Scientist: The target is nucleoside 2-deoxyribosyltransferase from Pseudomonadota.

Target sequence: MTRIYVACGLTHVPTQDFDEYVKTIHEIAASASNSIPGADVKYALVNSDPQLAERAAEEKARLCYIWDRRMVEEADVVIAEASFPSTGLGIELQIAETSGTPVVLLYRDFGHNWAPRKSYVNPNDEGHHELQVGDGFITLMALGLPNVFKAAQYDSIEGAVSIVRENLSLLANRQAFDD

Starting minibinder: SLYEKEKRKIRKLARAAAFQLDYLKELGLLDPEEAKKFIEEALKELKELRSQMESEKAKKVADKVIEYFKKL

Co-folded model of the target and the binder:
């Protein structure tokens, strides 16, 4: 296991949580690097396209997509921090699924990122329905992906570091189709 | 190296197919006819990738992967 992509959901991180979240992502990436000797760890905060800022907005979107898609497709493992909603993260998780790449999902209660329960009725259905979000943090569409090896809640940076280390060790010992 | 690149491709394709097969089987959503079709489609993709390989060592890895799926 030599290529690790750290995915995260930056788009809707509240201002009050942003610095702590960025620190958490860097510490997750450092844990991945320290857990597997010679691992190549990439993530968008550090490994984004270096010329993206110089491009027109329409070119930025296509270049961002292609650049990030390649990092996911080349990965042997994706570690995804999913505490905050992000359509970009959802796209990356699906790319990992079609690429045969296992995912370790991490999430934390930041105090403001719990999805409230909501109920609704449909015009053609007399029953009340409730939105289903796994433990209130992550959409069931992400949790239900076949390539999710582990989904784990953490409560501190140290906790995230430990979960990363443990699960990278487990994945390293489970390599199907090895020599 | 070319060997490592080709080996990586075949292993990832095989792993993606195995994830899906195990996932549907665990959920009870895979009857024998559907399983047969899924395995046949996976074998088709594995054989196509094998046919594009240049590394003889990678071809040997691909052959082992293909045999694994044939025995399912």
């Amino acid at each position: 296991m030599t290529r690790i992509y750290v995915a995260c959901g930056l788009t809707h991180v509240p201002t009050q949580d942003f610095d702590e979240y960025v620190k958490t992502i860097h510490e997750i990436a450092a844990s991945a690097s320290n857990s597997i000797p010679g691992a190549d760890v990439k993530y968008a905060l550090v490994n984004s396209d270096p010329q993206l800022a110089e491009r027109a907005a329409e070119e930025k979107a296509r270049l961002c997509y292609i650049w990030d898609r390649r990092m996911v497709e080349e990965a042997d493992v994706v570690i995804a921090e999913a505490s905050f909603p992000s359509t970009g993260l959802g796209i990356e998780l699906q790319i990992a699924e079609t690429s045969g790449t296992p995912v370790v999902l991490l999430y934390r209660d930041f105090g403001h990122n719990w999805a409230p329960r909501k109920s609704y009725v449909n015009p053609n259905d007399e029953g009340h329905h409730e939105l289903q979000v796994g433990d209130g943090f992550i959409t069931l569409m992400a949790l239900g992906l076949p390539n999710v090896f582990k989904a784990a809640q953490y409560d501190s940076i140290e906790g995230a570091v430990s979960i990363v280390r443990e699960n990278l060790s487990l994945l390293a010992n489970r390599q199907a189709f090895d020599d | 190296s070319l060997y490592e690149k080709e080996k990586r491709k075949i292993r990832k394709l095989a792993r993606a197919a195995a994830f899906q097969l195990d996932y549907l089987k665990e959920l009870g959503l895979l009857d024998p006819e559907e399983a047969k079709k899924f395995i046949e489609e996976a074998l088709k993709e594995l054989k196509e990738l094998r046919s594009q390989m240049e590394s003889e060592k990678a071809k040997k890895v691909a052959d082992k992967v293909i045999e694994y799926f044939k025995k399912l």

Colleague: All structures and binding changes here are computed predictions, not measurements.

Scientist: What do Y3→F, R15→H and Y23→H do in the binder's first helix?

Colleague: Predicted affinity decreases sharply. In the parent sequence, R15 hydrogen-bonds to target Q175, and Y23 bonds to the backbone of target G144 while resting against P146. Y3 only grazes the target. The shorter histidines may not reach those partners, but this design has no reliable pose to confirm that.

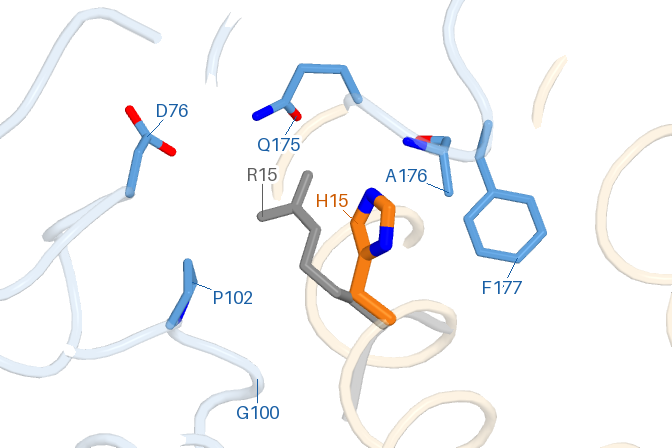
R15→H overlaid on the parent pose near target G100 and Q175, with the old side chain gray, the new one orange and target residues blue. Here and below, any dashes link polar atoms that lie close in one sampled model; only those that persist from model to model count as bonds in the text.

Scientist: How about R8→K, A14→V and F19→G?

Colleague: That design underperforms badly in silico. Binder R8 normally forms a salt bridge with target D76, A14 touches target F177, and F19 covers target G100, T101, P102 and N147. Glycine removes that aromatic cover and may loosen the helix, although the three effects cannot be separated.

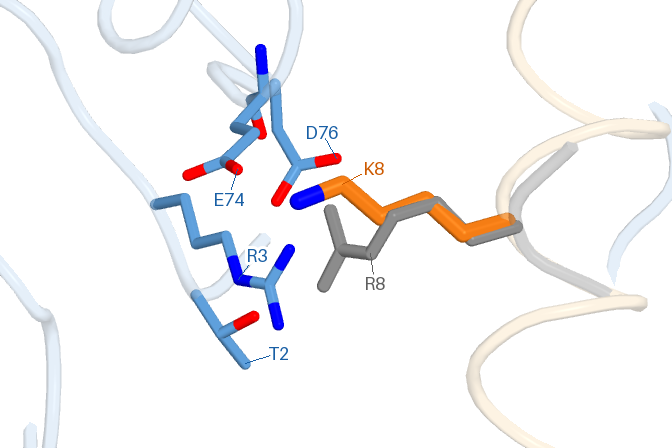
R8→K overlaid on the parent pose, beside target R3 and D76.

Scientist: And R11→K and A14→E, with F69→H in the third helix?

Colleague: Predicted affinity is essentially unchanged, and the parent sequence stays. R11 lies against target F177, bonds to its backbone and pairs with D178, whereas K11 rests on target D179. Binder positions 14, 65, 68 and 69 lose their hold on F177, while R15 gains a hydrogen bond to the target's G100 backbone. The new contacts may offset the losses.

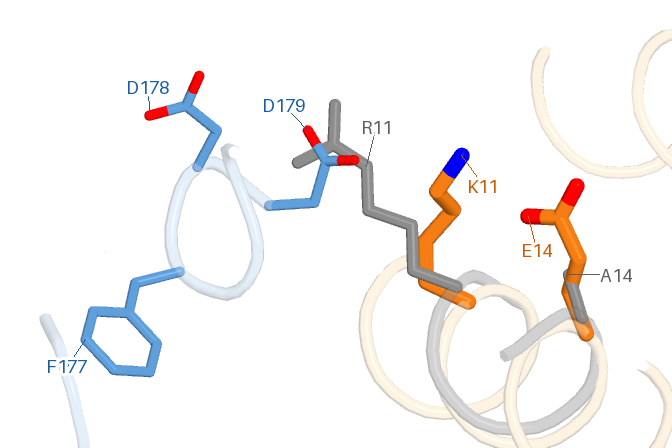
R11→K and A14→E beside target F177, D178 and D179.

Scientist: What happens with R11→E, A14→F and Y68→M?

Colleague: Predicted affinity decreases. All three original side chains touch target F177. The new arrangement is uncertain, but glutamate would put a negative charge near target D178, where arginine was attracted, and phenylalanine may crowd the space that alanine occupied.

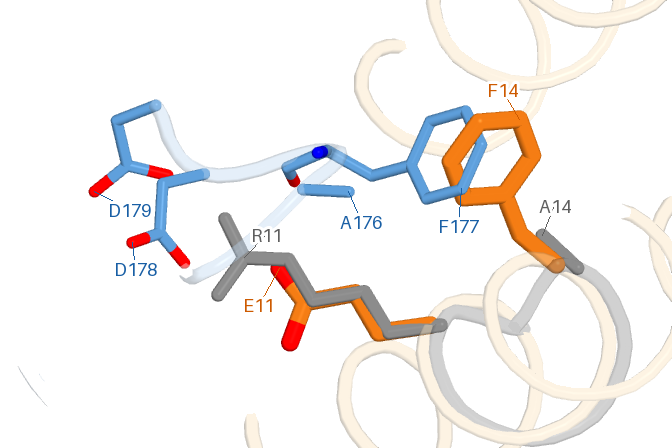
R11→E and A14→F placed on the parent pose near target F177 and D178.

Scientist: What about A14→G with Q20→R?

Colleague: The pair underperforms in silico. In the parent sequence, A14 meets target F177 and Q20 hydrogen-bonds to target E97. Arginine should suit an acidic partner, so I suspect glycine, which loses a methyl group and favors helices less. Without a dependable pose, that remains an inference.

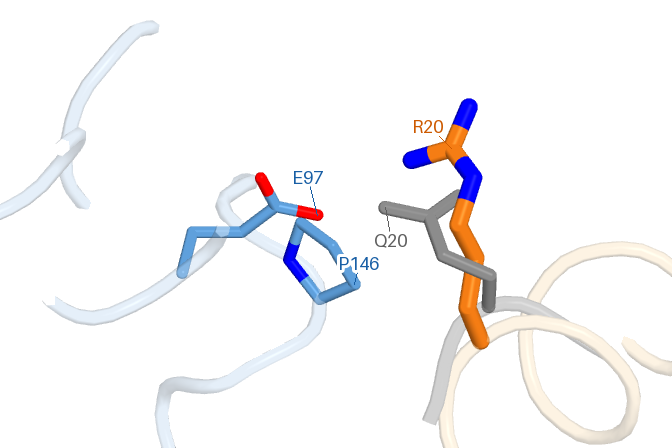
Q20→R overlaid on the parent pose near target E97 and P146.

Scientist: Suppose the substitutions are R11→W and V65→L.

Colleague: There is a decrease in predicted affinity. Binder R11 and V65 approach target F177 from different helices. Tryptophan cannot keep the salt bridge to target D178, and both replacements may be too bulky around F177, though their placement is unresolved.

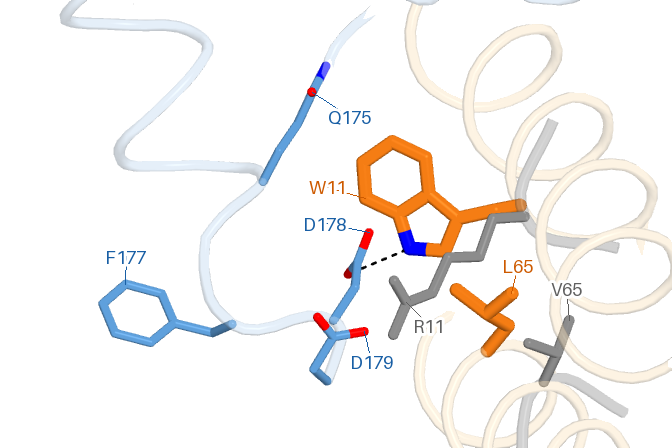
R11→W and V65→L near target F177 and D178.

Scientist: How do R8→M, R15→H and F19→W fare?

Colleague: In silico, they underperform the parent sequence. Methionine lacks the charge that pairs R8 with target D76, histidine may fall short of target Q175, and tryptophan may fit less neatly around target P102. No trustworthy pose distinguishes these possibilities.

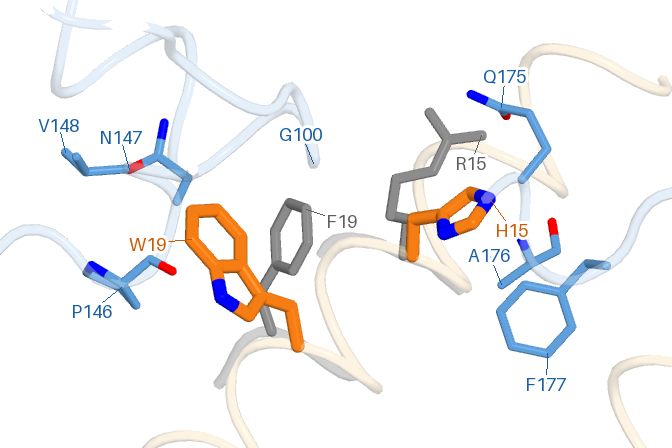
F19→W and R15→H laid over the parent pose near target G100, N147 and Q175.

Scientist: And F19→Y, Q20→H and Y23→V?

Colleague: Predicted affinity decreases steeply. The original residues span the target's surface around P102, E97 and P146. Valine has neither the ring that Y23 lays on target P146 nor its hydroxyl for bonding to G144. That loss is a plausible cause, but the binding geometry is unclear and the other substitutions may contribute.

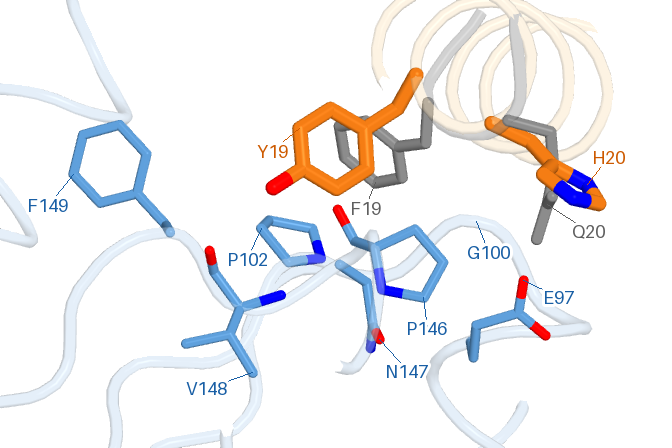
F19→Y and Q20→H overlaid on the parent pose near target E97, P102 and N147.

Scientist: What comes of R11→V, A18→L and Q20→R?

Colleague: This design outperforms in silico and becomes the parent sequence. A18 had no lasting contact, but L18 reaches target F177, whose ring suits a nonpolar partner. R20 replaces the hydrogen bond to target E97 with a salt bridge. V11 only brushes F177 and gives up target D178, which binder K7 now pairs with, and R8 gains a bond to the target's M1 backbone. No substitution earns sole credit, but Q20→R appearing here strengthens the suspicion against A14→G.

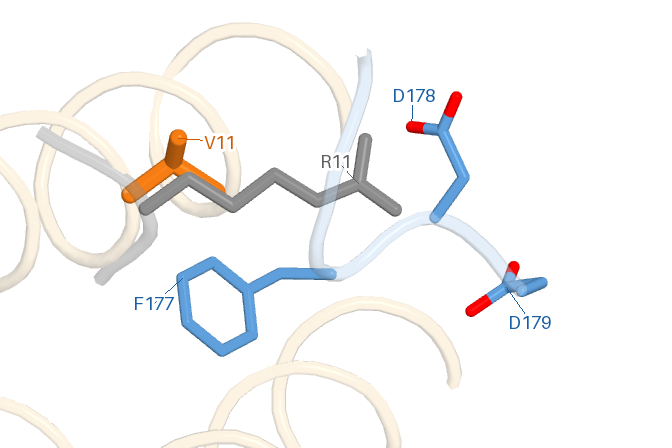
R11→V beside target F177, D178 and D179.

Scientist: From that parent sequence, what do E4→D, K12→D and Y23→H do?

Colleague: They underperform by a wide margin in silico. Binder E4 scarcely meets the target, but K12 hydrogen-bonds to target T101 and the A75 backbone. Aspartate is short and negative, a poor partner for backbone carbonyls, and H23 may miss target G144. Both explanations are tentative, since the design has no settled pose.

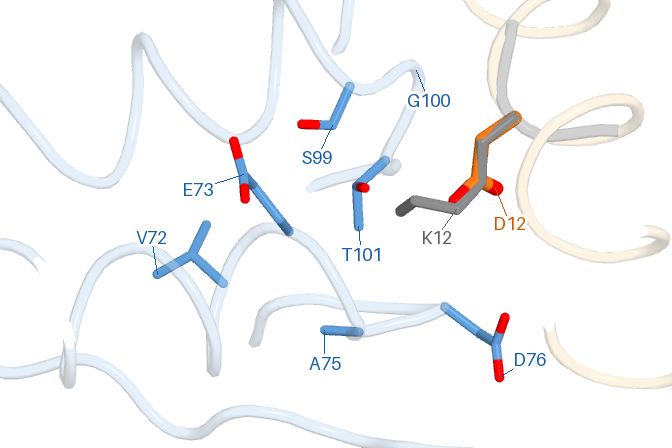
K12→D placed on the parent pose near target A75, S99 and T101.

Scientist: How about A16→R with K57→E?

Colleague: Predicted affinity increases, and both are carried forward. A16 only skimmed the target, whereas the longer R16 bonds to the backbone of target T98 and lies against T98 and G100. Binder R15 meanwhile loses its packing on G100. In the third helix, K57 grazed target D179, and E57 makes no consistent contact. R16 therefore looks like the main contributor, though it is not tested alone.

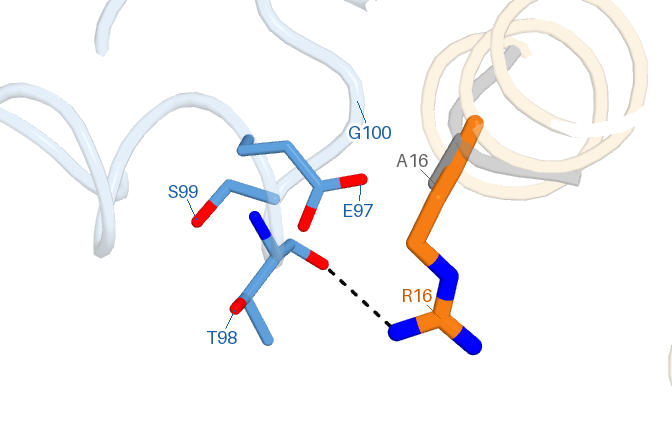
A16→R beside target T98, S99 and G100.

Scientist: What about F19→V and Y23→R?

Colleague: The decrease in predicted affinity is large. The two binder rings cover target G100, P102, G144, P146 and N147, a patch rich in glycine and proline that suits flat side chains. The replacements cannot be placed reliably, but small valine and flexible, charged arginine probably cover it poorly.

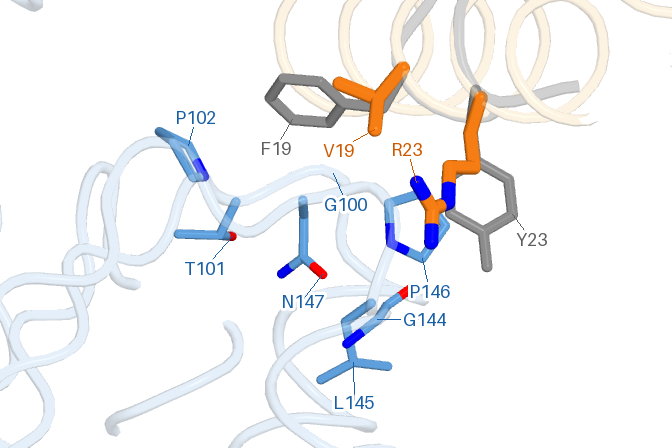
F19→V and Y23→R overlaid on the parent pose near target P102, G144 and P146.

Scientist: And E4→L with R15→T?

Colleague: That design heavily underperforms in silico. In the parent sequence, E4 only brushes target M1, and R15 has just glancing contact with target D76, G100, P102 and Q175. Those contacts do not explain so large a drop, and no clear new pose emerges. Threonine's weaker helix preference might play a part.

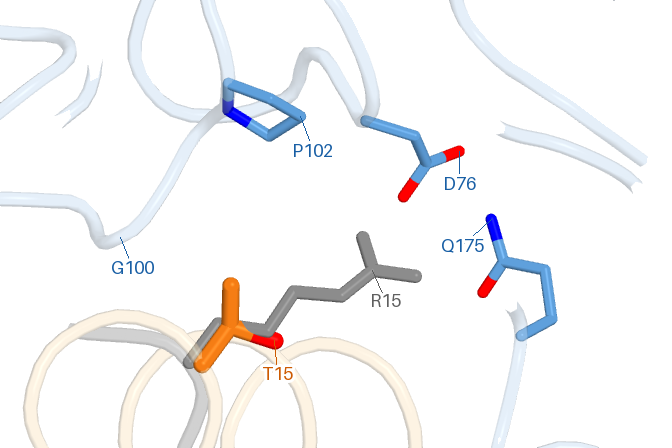
R15→T laid over the parent pose near target D76, G100, P102 and Q175.

Scientist: What is the effect of R16→Q and L18→M?

Colleague: Predicted affinity decreases. Yet Q16 keeps arginine's contacts with target T98 and G100, and M18 still meets target F177. Elsewhere, binder R8 loses its packing against target D76. The contacts explain little, though arginine's charge or leucine's shape may matter.

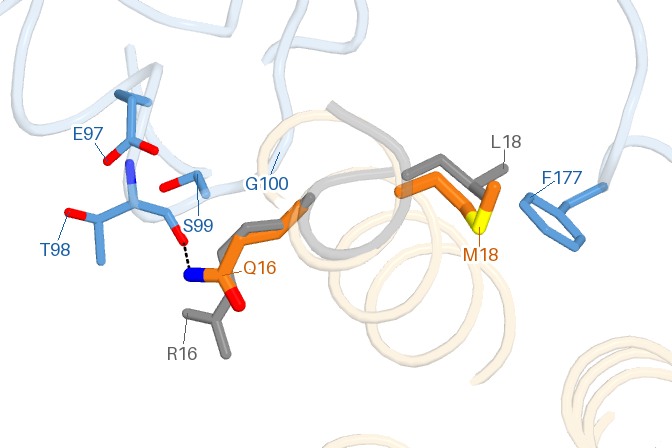
R16→Q and L18→M near target T98, G100 and F177.

Scientist: How does K12→D do alongside Y23→S?

Colleague: It underperforms greatly in silico. In the parent sequence, K12 bonds to target T101 and the backbones of E73 and A75, a donor role that aspartate cannot fill. Serine keeps a hydroxyl but lacks tyrosine's reach toward target G144 and its ring for P146. The pose is uncertain, and either loss could be responsible.

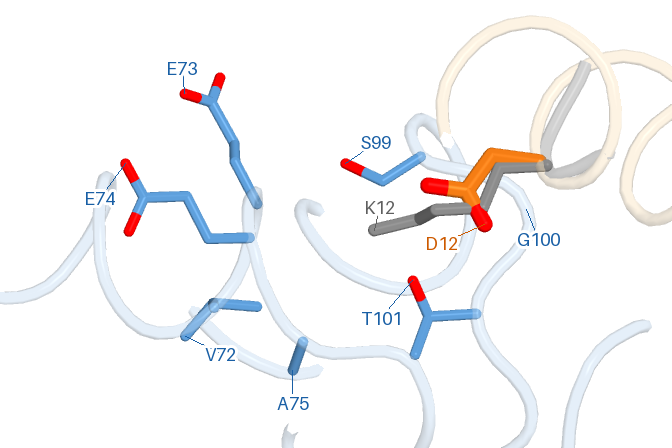
K12→D overlaid on the parent pose near target E73, A75 and T101.

Scientist: Which design is best overall?

Colleague: The one carrying R11→V, A16→R, A18→L, Q20→R and K57→E. It far outperforms the starting design in silico, and its interface is modelled with confidence.

Final sequence: SLYEKEKRKIVKLARRALFRLDYLKELGLLDPEEAKKFIEEALKELKELRSQMESEEAKKVADKVIEYFKKL

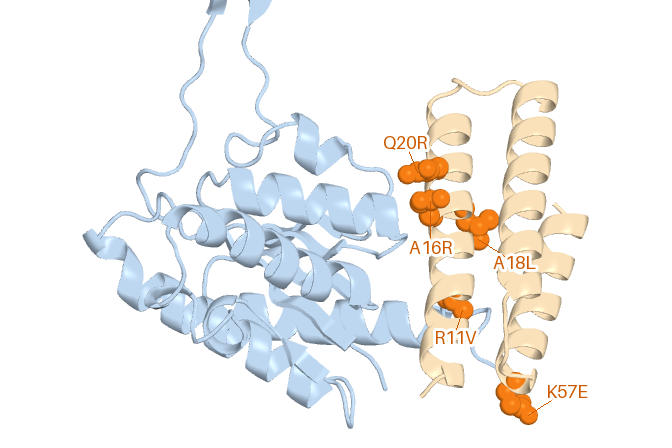
The final complex, with the target pale blue, the binder pale orange and side chains that differ from the start as orange spheres.

Scientist: So what does this target want from a binder?

Colleague: The predictions favor a first helix with long, positive side chains facing acids and backbone carbonyls. Binder K7, R8 and R20 pair with target D178, D76 and E97, respectively. K12 bonds to target E73, A75 and T101, and R16 to target T98.

They also favor aromatic rings at binder positions 19 and 23 over target P102 and P146, with tyrosine's hydroxyl reaching G144. Target F177 is best surrounded by binder V11, A14, L18, V65 and Y68, although that region tolerates some rearrangement, and binder K64 holds target D179 nearby.

The predictions argue against aspartate at binder position 12, replacing either ring at 19 or 23, shortening R15, and putting glycine in the first helix. Because every design combines substitutions, these are patterns rather than isolated effects.